# Nanobody substitutions against a glutamate synthase alpha subunit C-terminal domain-containing protein

Bacterial target: MESVTRITYDARGLVEPDVTVPRVSEIEDGRATFDATELTTRQINAELRWLLYDQGLEDVTILNPRSRHSIATGILTRCRITIDGSLGYFGATMLDGPEVHIKGRVGWSSCQNMMSGVVVIDGNAGSLTAAALRGGDVVCRGRVGARTGIDQKGGTIIVCGDAGSMTGFMMQRGRQIILGDVGPGLGDSMYDGTIYVGGRVKSLGVDCVPGEWTDADTELIERKFRIYGLGDPPELQKFVCGKQLYNYDTLEPSERKLVL

Starting nanobody (both chains are numbered sequentially): QVQLVESGGGSVQAGGSLRLSCAASGSDLRIVEMGWYRQAPGKQRELVAAIYFSGTTDYADFVKGRFTISRDNAKNTVYLQMNSLKPEDTAVYYCKAEFMGYKDDDLYYDYWGQGTQVTVSS

Here is the predicted structure of the unmutated complex.
């Protein structure tokens, strides 16, 4: 592999200095666990950031998040976060590097703007899941709502259940693998990228057309299923961007890359 | 640079046990698979056991419940507990680690250890 240039945002710029946290974490052998039952969202995030950035830990478990909003936002360091319960809106956003395992459901707008990392959601997710994903993998074991991966710019989204309307709206790059049915308007206004669907496709959006299956598709699907323990891959339909520039057949090779 | 440090090999009588370990270091990339392969003289390298990111495991049919793969994610270390060893298990055992590339460009990188000899006497 060529050397990887990692761009990491300074998460300390998101510090809330006036938040008092009781420091209830149990730390053992480089791992921390804390119970969020009596904590506010700000306290949960402050404790998490203290453990990761000030204490230098790389493995944190949060118990009983109780559907709070905006949990685990803006984490820009490599770590493992286990969330034993459900999250509300805006969970696990703005990530760069973390592995996050959410054992419950998530609300709207989870996993937005991830630069790298892995998020696994055991339950269902709401609308706008993984909006503007740039890299890494988001795996939802349940169903998702509308506009999954809107503005996706890279990375891979895997949904084991059904997806709602306008899945992949304005997708620019990356992949989505939807095992269930998808609602109307699949891939509407996509510029590039690939969407795989196992179930029924209600209708295609503008510029979304069936794609030709290749060995690379098989290799990708089998590897992802193996990595995430999803069993044997089912037969999947492939969809890609059908948009072409005016006079595409006469473009110079360099100009053809511009349609991407 | 990626390093895979293997240990735990050696000689044992048939019916005995050995525990192999392999620690991966030298990369910030995410490990998506670790496992063990073996190669006996004159034979091709074959899978023994693997453990994936999800925790799902694969075992070769010849293992038949005698070996158990496990891992410690904090140490990027995989273990192979080998019980009820048979002379047929004599081979060089290689650790493998597969890393996922930083950006989602479908790049995966395999690295192999130098191997550790396991010898089972009848």
């Amino acid at each position: 592999m060529e050397s990887v240039t990692r761009i990491t945002y300074d998460a300390r710029g998101l510090v809330e200095p006036d938040v008092t946290v009781p420091r209830v974490s149990e730390i053992e052998d480089g791992r921390a666990t804390f119970d969020a039952t009596e904590l506010t969202t700000r306290q949960i995030n402050a404790e998490l950031r203290w453990l990761l950035y000030d204490q230098g830990l790389e493995d944190v478990t949060i118990l009983n998040p109780r559907s709070r909003h905006s949990i685990a936002t803006g984490i820009l360091t490599r770590c493992r976060i286990t969330i034993d319960g459900s999250l509300g809106y805006f969970g696990a956003t703005m990530l760069d590097g973390p592995e996050v395992h959410i054992k419950g459901r998530v609300g709207w707008s989870s996993c937005q703007n991830m630069m790298s990392g892995v998020v696994v959601i055991d339950g269902n997710a709401g609308s706008l899941t993984a909006a503007a994903l740039r890299g890494g993998d988001v795996v939802c074991r349940g169903r998702v709502g509308a506009r999954t991966g809107i503005d996706q710019k890279g990375g891979t989204i895997i949904v084991c259940g059904d997806a709602g309307s306008m899945t992949g709206f304005m997708m620019q790059r990356g992949r989505q693998i939807i095992l269930g049915d998808v609602g109307p308007g699949l891939g509407d206004s996509m510029y590039d990228g690939t969407i795989y669907v196992g179930g029924r496709v209600k209708s295609l959006g503008v510029d979304c057309v069936p794609g030709e299956w290749t060995d690379a598709d098989t290799e990708l699907i089998e590897r992802k299923f193996r990595i995430y323990g999803l069993g044997d891959p089912p037969e999947l339909q492939k969809f890609v961007c059908g948009k072409q520039l005016y006079n595409y057949d006469t473009l110079e090779p360099s100009e053809r890359k511009l349609v991407l | 640079q990626v390093q895979l440090v293997e240990s735990g090999g050696g000689s044992v009588q048939a019916g005995g046990s050995l525990r192999l370990s392999c620690a991966a270091s030298g990369s910030d990339l995410r490990i998506v698979e670790m496992g063990w392969y073996r190669q006996a003289p004159g034979k091709q390298r074959e899978l023994v056991a693997a453990i994936y990111f999800s925790g799902t495991t694969d075992y070769a049919d010849f293992v038949k419940g005698r070996f158990t793969i496990s891992r410690d994610n904090a140490k990027n270390t995989v273990y192979l507990q080998m019980n009820s060893l048979k002379p047929e298990d004599t081979a060089v055992y290689y650790c493998k680690a597969e890393f996922m590339g930083y950006k989602d460009d479908d790049l995966y990188y395999d690295y192999w250890g130098q191997g550790t000899q396991v010898t089972v006497s009848s």

All structures and binding effects described here are computed, not measured.

## The CDR2 loop

The nanobody's F53 rests against target E99, V118, I227 and Y228, while S54 hydrogen-bonds to the backbone of target I227 and G229. Is the F53L/S54A variant a stronger binder?

Prediction: Yes, stronger. It becomes the template, the best design so far, on which the next trial builds. L53 keeps the same neighbours, and A54 retains the backbone-to-backbone bond with I227. The serine hydroxyl seems dispensable, but the contacts do not explain the gain.

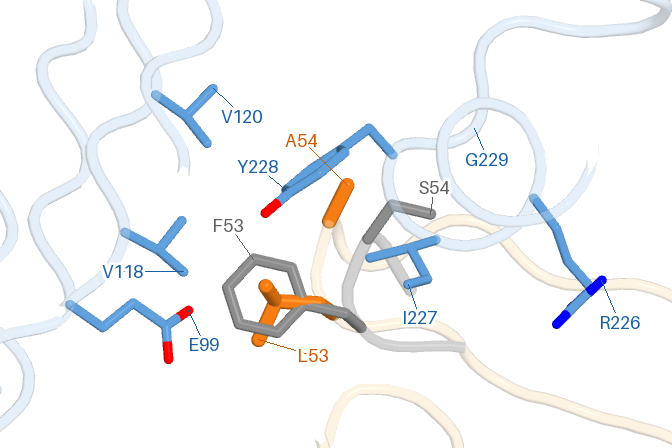
F53L/S54A near target E99, V118, I227 and Y228, with old side chains gray, new ones orange and target residues blue. Throughout, dashed lines are the polar contacts of just the one model drawn; only those that persist from model to model count as bonds in the text.

The nanobody's Y52 lies against target R226 and I227. Judge the Y52D variant: does binding to the target drop?

Prediction: Yes, it drops sharply, and the template stays. No reliable binding pose emerges. Aspartate could in principle pair with arginine, but probably cannot replace the ring's broad packing surface.

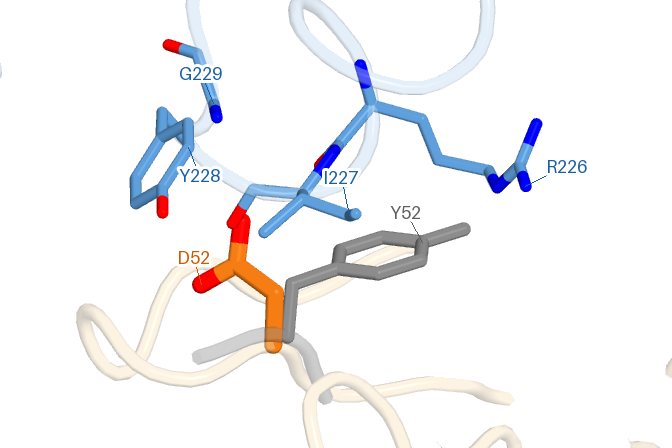
Y52D, overlaid on the template's pose, beside target R226 and I227.

## CDR3 and the edge of the target's helix

The nanobody's D105 only grazes target G136, G155 and K224. Is D105S expected to increase affinity?

Prediction: Yes, a large increase is expected, and D105S joins the template. S105 sits against G136 and hydrogen-bonds to target D137 and K224. A small, neutral hydroxyl likely suits this spot better than a negative charge close to D137.

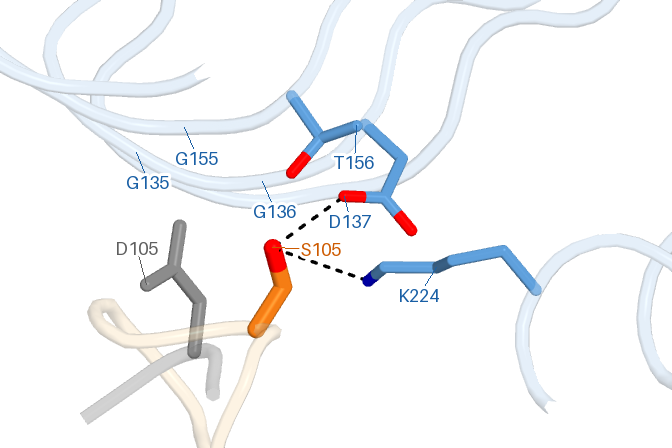
D105S among target G136, D137 and K224.

Next door, D106 forms salt bridges with target R175 and K224, hydrogen-bonds to T156 and touches L220. Is the D106A variant a stronger binder?

Prediction: No, it binds about as well, so D106 stays. Alanine keeps only a contact with R175. The nanobody's D104 now pairs with R175 and its S105 bonds to T156, which may offset the loss.

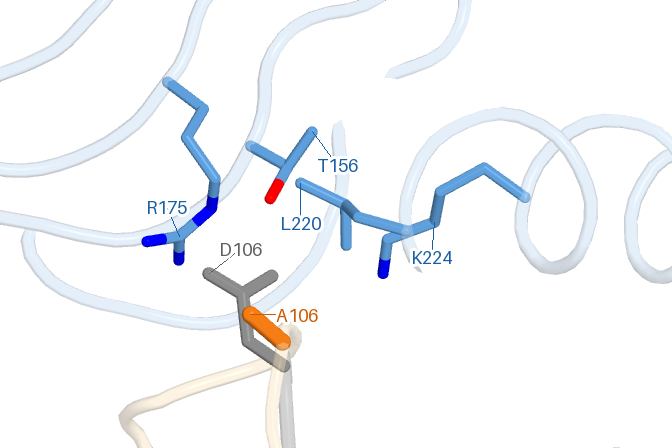
D106A near target T156, R175, L220 and K224.

## Nonpolar contacts around target I227

The nanobody's L53 touches target V118, I227 and Y228. Judge the L53Y variant: does binding drop?

Prediction: No, it holds steady, and leucine is kept. Tyrosine preserves those contacts and adds a hydrogen bond to target E99. That bond may merely repay the cost of taking polar groups out of water.

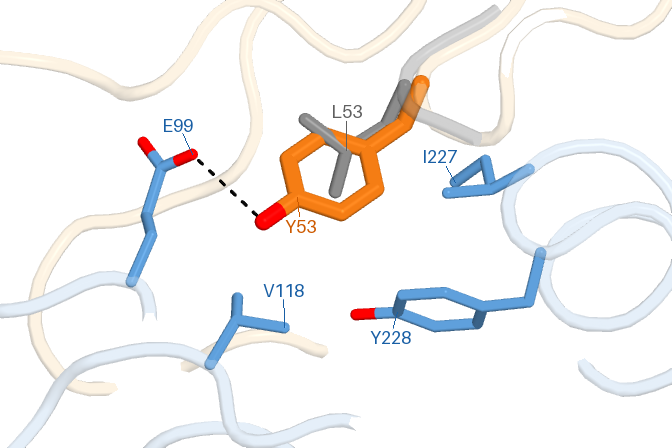
L53Y with target E99, V118, I227 and Y228.

V32, in CDR1, leans on target I227, and S105 bonds to target D137 and K224. Is V32Y/S105K expected to increase affinity?

Prediction: No; a large decrease is expected, and neither substitution is kept. The model finds no dependable pose. Both side chains are larger and could crowd the interface, and lysine brings a like charge toward K224, but their effects cannot be separated.

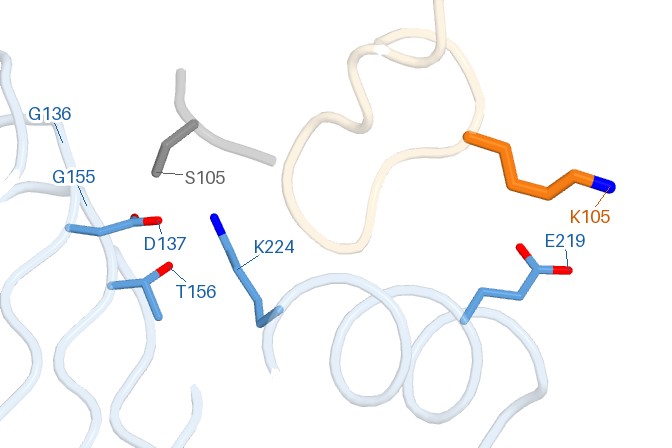
S105K, overlaid on the template's pose, near target G136, D137 and K224.

The nanobody's A54 bonds to the backbone of target I227 and touches Y228. Its Y108 lies against target R223 and I227 and hydrogen-bonds to K224. Is the A54F/Y108E variant a stronger binder?

Prediction: No, it is weaker, and the template stands. F54 lies instead against target E99, V100, H101, V118 and V120, without the backbone bond. E108 gains a salt bridge to R223 but leaves I227 and K224. Losing either hold on the helix could outweigh the new contacts.

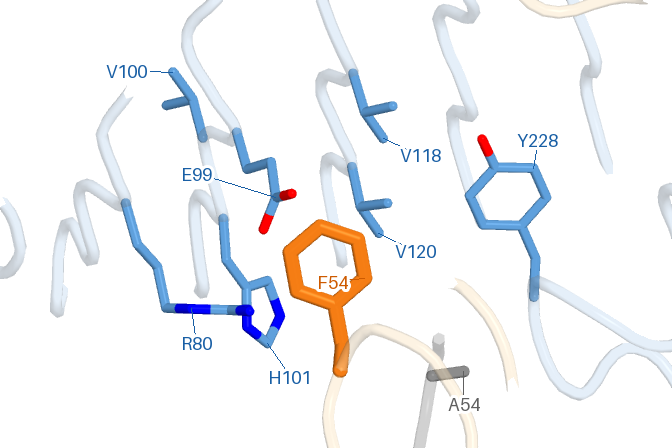
A54F with target E99, H101, V118, V120 and Y228.

## CDR1, CDR3 and the surrounding contacts

L29, in CDR1, just brushes target R78. Judge the L29G variant: does binding drop?

Prediction: No, it climbs, and L29G enters the template. Glycine makes no stable target contact here. Elsewhere, the nanobody's K103 gains a salt bridge to target D96, while its D28 loses a backbone bond to R78. Added flexibility may let the loops resettle, though the contacts offer no clear explanation.

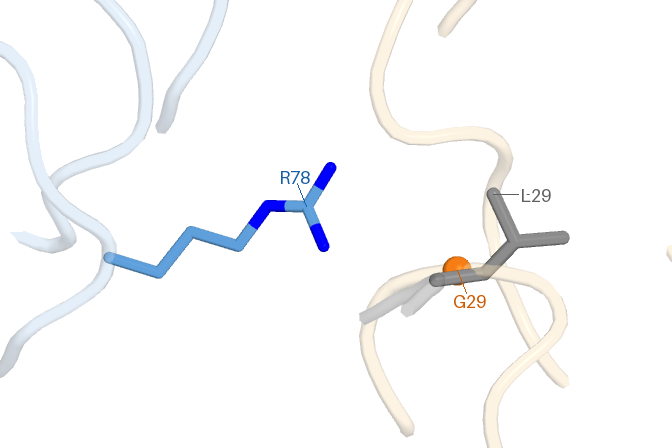
L29G beside target R78.

The nanobody's K103 and D106 form salt bridges with target D96 and R175, respectively. Is K103Y/D106A expected to increase affinity?

Prediction: No; no change is expected, and the template stays. Y103 settles against target M115 and S116 and forms a backbone bond with G136. A106 makes little contact, and the nanobody's D104 again takes over R175. New interactions seem to balance the lost ones.

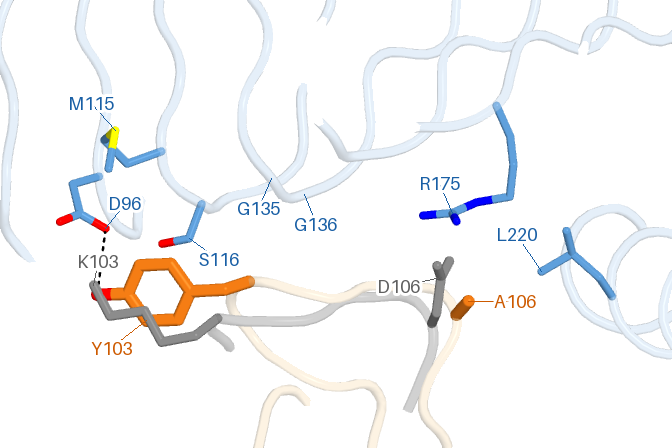
K103Y/D106A near target D96, M115, S116, G136 and R175.

The nanobody's Y52 covers target R226 and I227, while its M100 lightly touches target V118, D137, K224 and Y228. Is the Y52W/M100K variant a stronger binder?

Prediction: No, it is much weaker and is set aside. No credible pose is found. Tryptophan may be too bulky, or lysine may be poorly accommodated near V118 and K224; this trial cannot tell which.

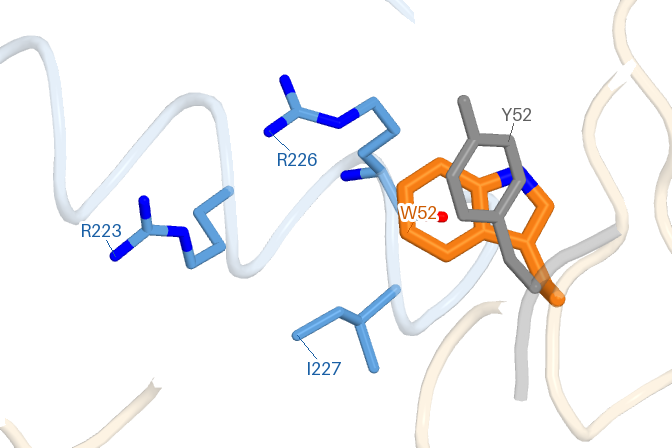
Y52W, overlaid on the template's pose, with target R223, R226 and I227.

The nanobody's R30 pairs with target E99, bonds to the G97 backbone and touches V118. Its Y108 contacts target R223, K224 and I227. Judge the R30N/Y108L variant: does binding drop?

Prediction: Yes, it drops steeply, so the template is unchanged. N30 keeps the G97 bond but loses the salt bridge, and L108 reaches only R223. Both variants lacking Y108 fare worse, which suggests the tyrosine matters, although neither isolates it.

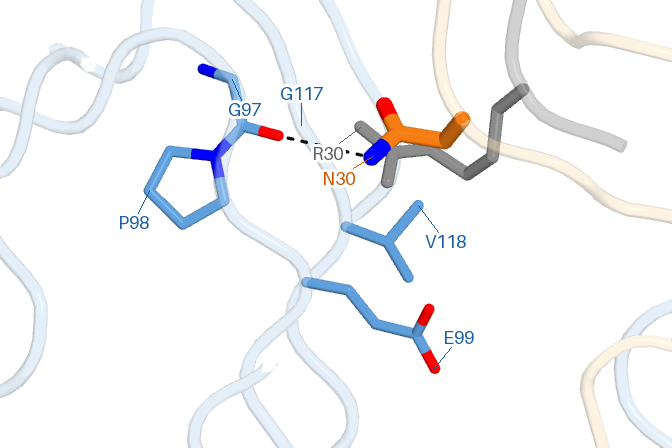
R30N near target G97, E99, G117 and V118.

R30 still contacts target G97, E99 and V118. In CDR3, E98 pairs with target R223, and Y102 rests on target R78. Is R30I/E98V/Y102R expected to increase affinity?

Prediction: Yes, an increase is expected, and all three enter the template. I30 nestles against E99, G117 and V118, while V98 hardly reaches R223. R102 bonds to target S116 and replaces the nanobody's K103 as the partner of target D96. Nonpolar packing and the new charge pair plausibly compensate for the lost bridges, but no single substitution can be credited.

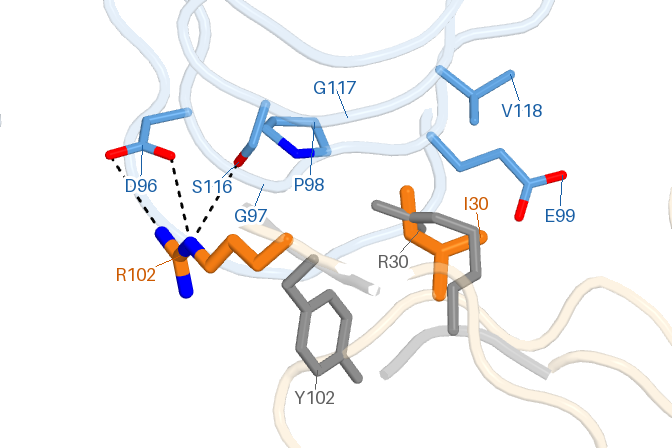
R30I and Y102R with target D96, E99, S116, G117 and V118.

The nanobody's S105 bonds to target G136, D137 and K224. Its D106 contacts target T156, R175, L220 and K224, though it sits near the like-charged D137. Is the S105N/D106Y variant a stronger binder?

Prediction: No, it is weaker, and neither substitution is carried forward. N105 touches target G155 and keeps the backbone bond to K224, but loses G136 and D137. Y106 merely rests on R175. The larger side chains probably disrupt this compact polar network.

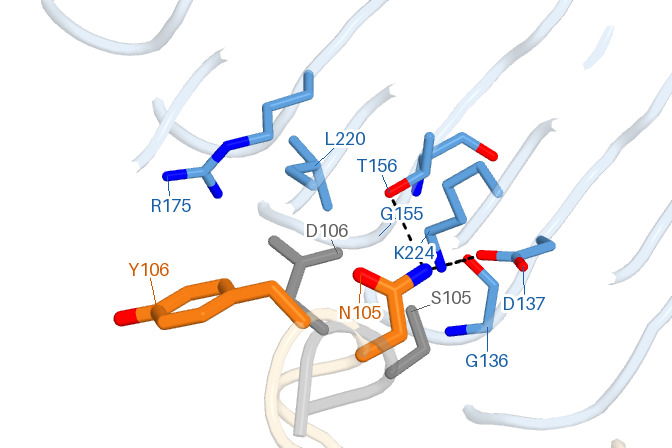
S105N/D106Y among target G136, D137, G155, R175 and K224.

## Position 53 in CDR2

The nanobody's L53 now touches target E99 and Y228. Judge the L53F variant: does binding drop?

Prediction: No, it holds steady, and leucine remains. Phenylalanine also reaches target V118 and I227, to no evident benefit. The position seems to tolerate several large hydrophobic side chains.

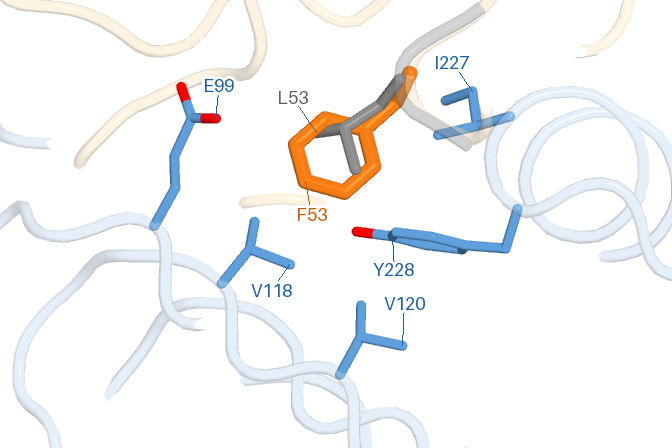
L53F with target E99, V118, I227 and Y228.

## What the target wants

The best design carries L29G/R30I/F53L/S54A/E98V/Y102R/D105S and is predicted to bind far better than the starting nanobody.

Its sequence: QVQLVESGGGSVQAGGSLRLSCAASGSDGIIVEMGWYRQAPGKQRELVAAIYLAGTTDYADFVKGRFTISRDNAKNTVYLQMNSLKPEDTAVYYCKAVFMGRKDSDLYYDYWGQGTQVTVSS

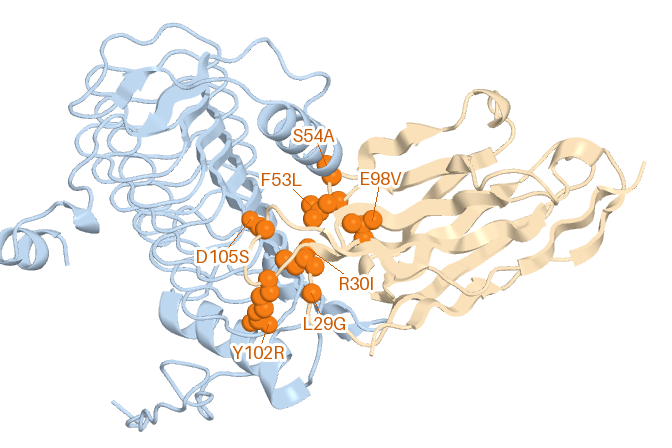
The final complex, with the target pale blue, the nanobody pale orange and changed side chains as orange spheres.

The predictions favor covering the target's R223–Y228 helical stretch with the nanobody's V32, Y52 and Y108, alongside a small residue at 54 that preserves the backbone bond to I227. Leucine, phenylalanine and tyrosine fare similarly at 53.

In CDR3, they most clearly favor a small, neutral serine at 105, bonding to target D137 and K224. D106 can give way to alanine, apparently because D104 steps in. Glycine is preferred to leucine at 29. Isoleucine at 30, against target V118, and arginine at 102, facing target D96, are supported only as a set with V98.

The predictions argue against aspartate at 52 or 105. Less certainly, since these substitutions came in pairs, they discourage bulkier residues at 32, 52, 54, 105 and 106, lysine at 100, asparagine at 30 and replacing Y108. An extra salt bridge or hydrogen bond does not by itself bring better predicted binding.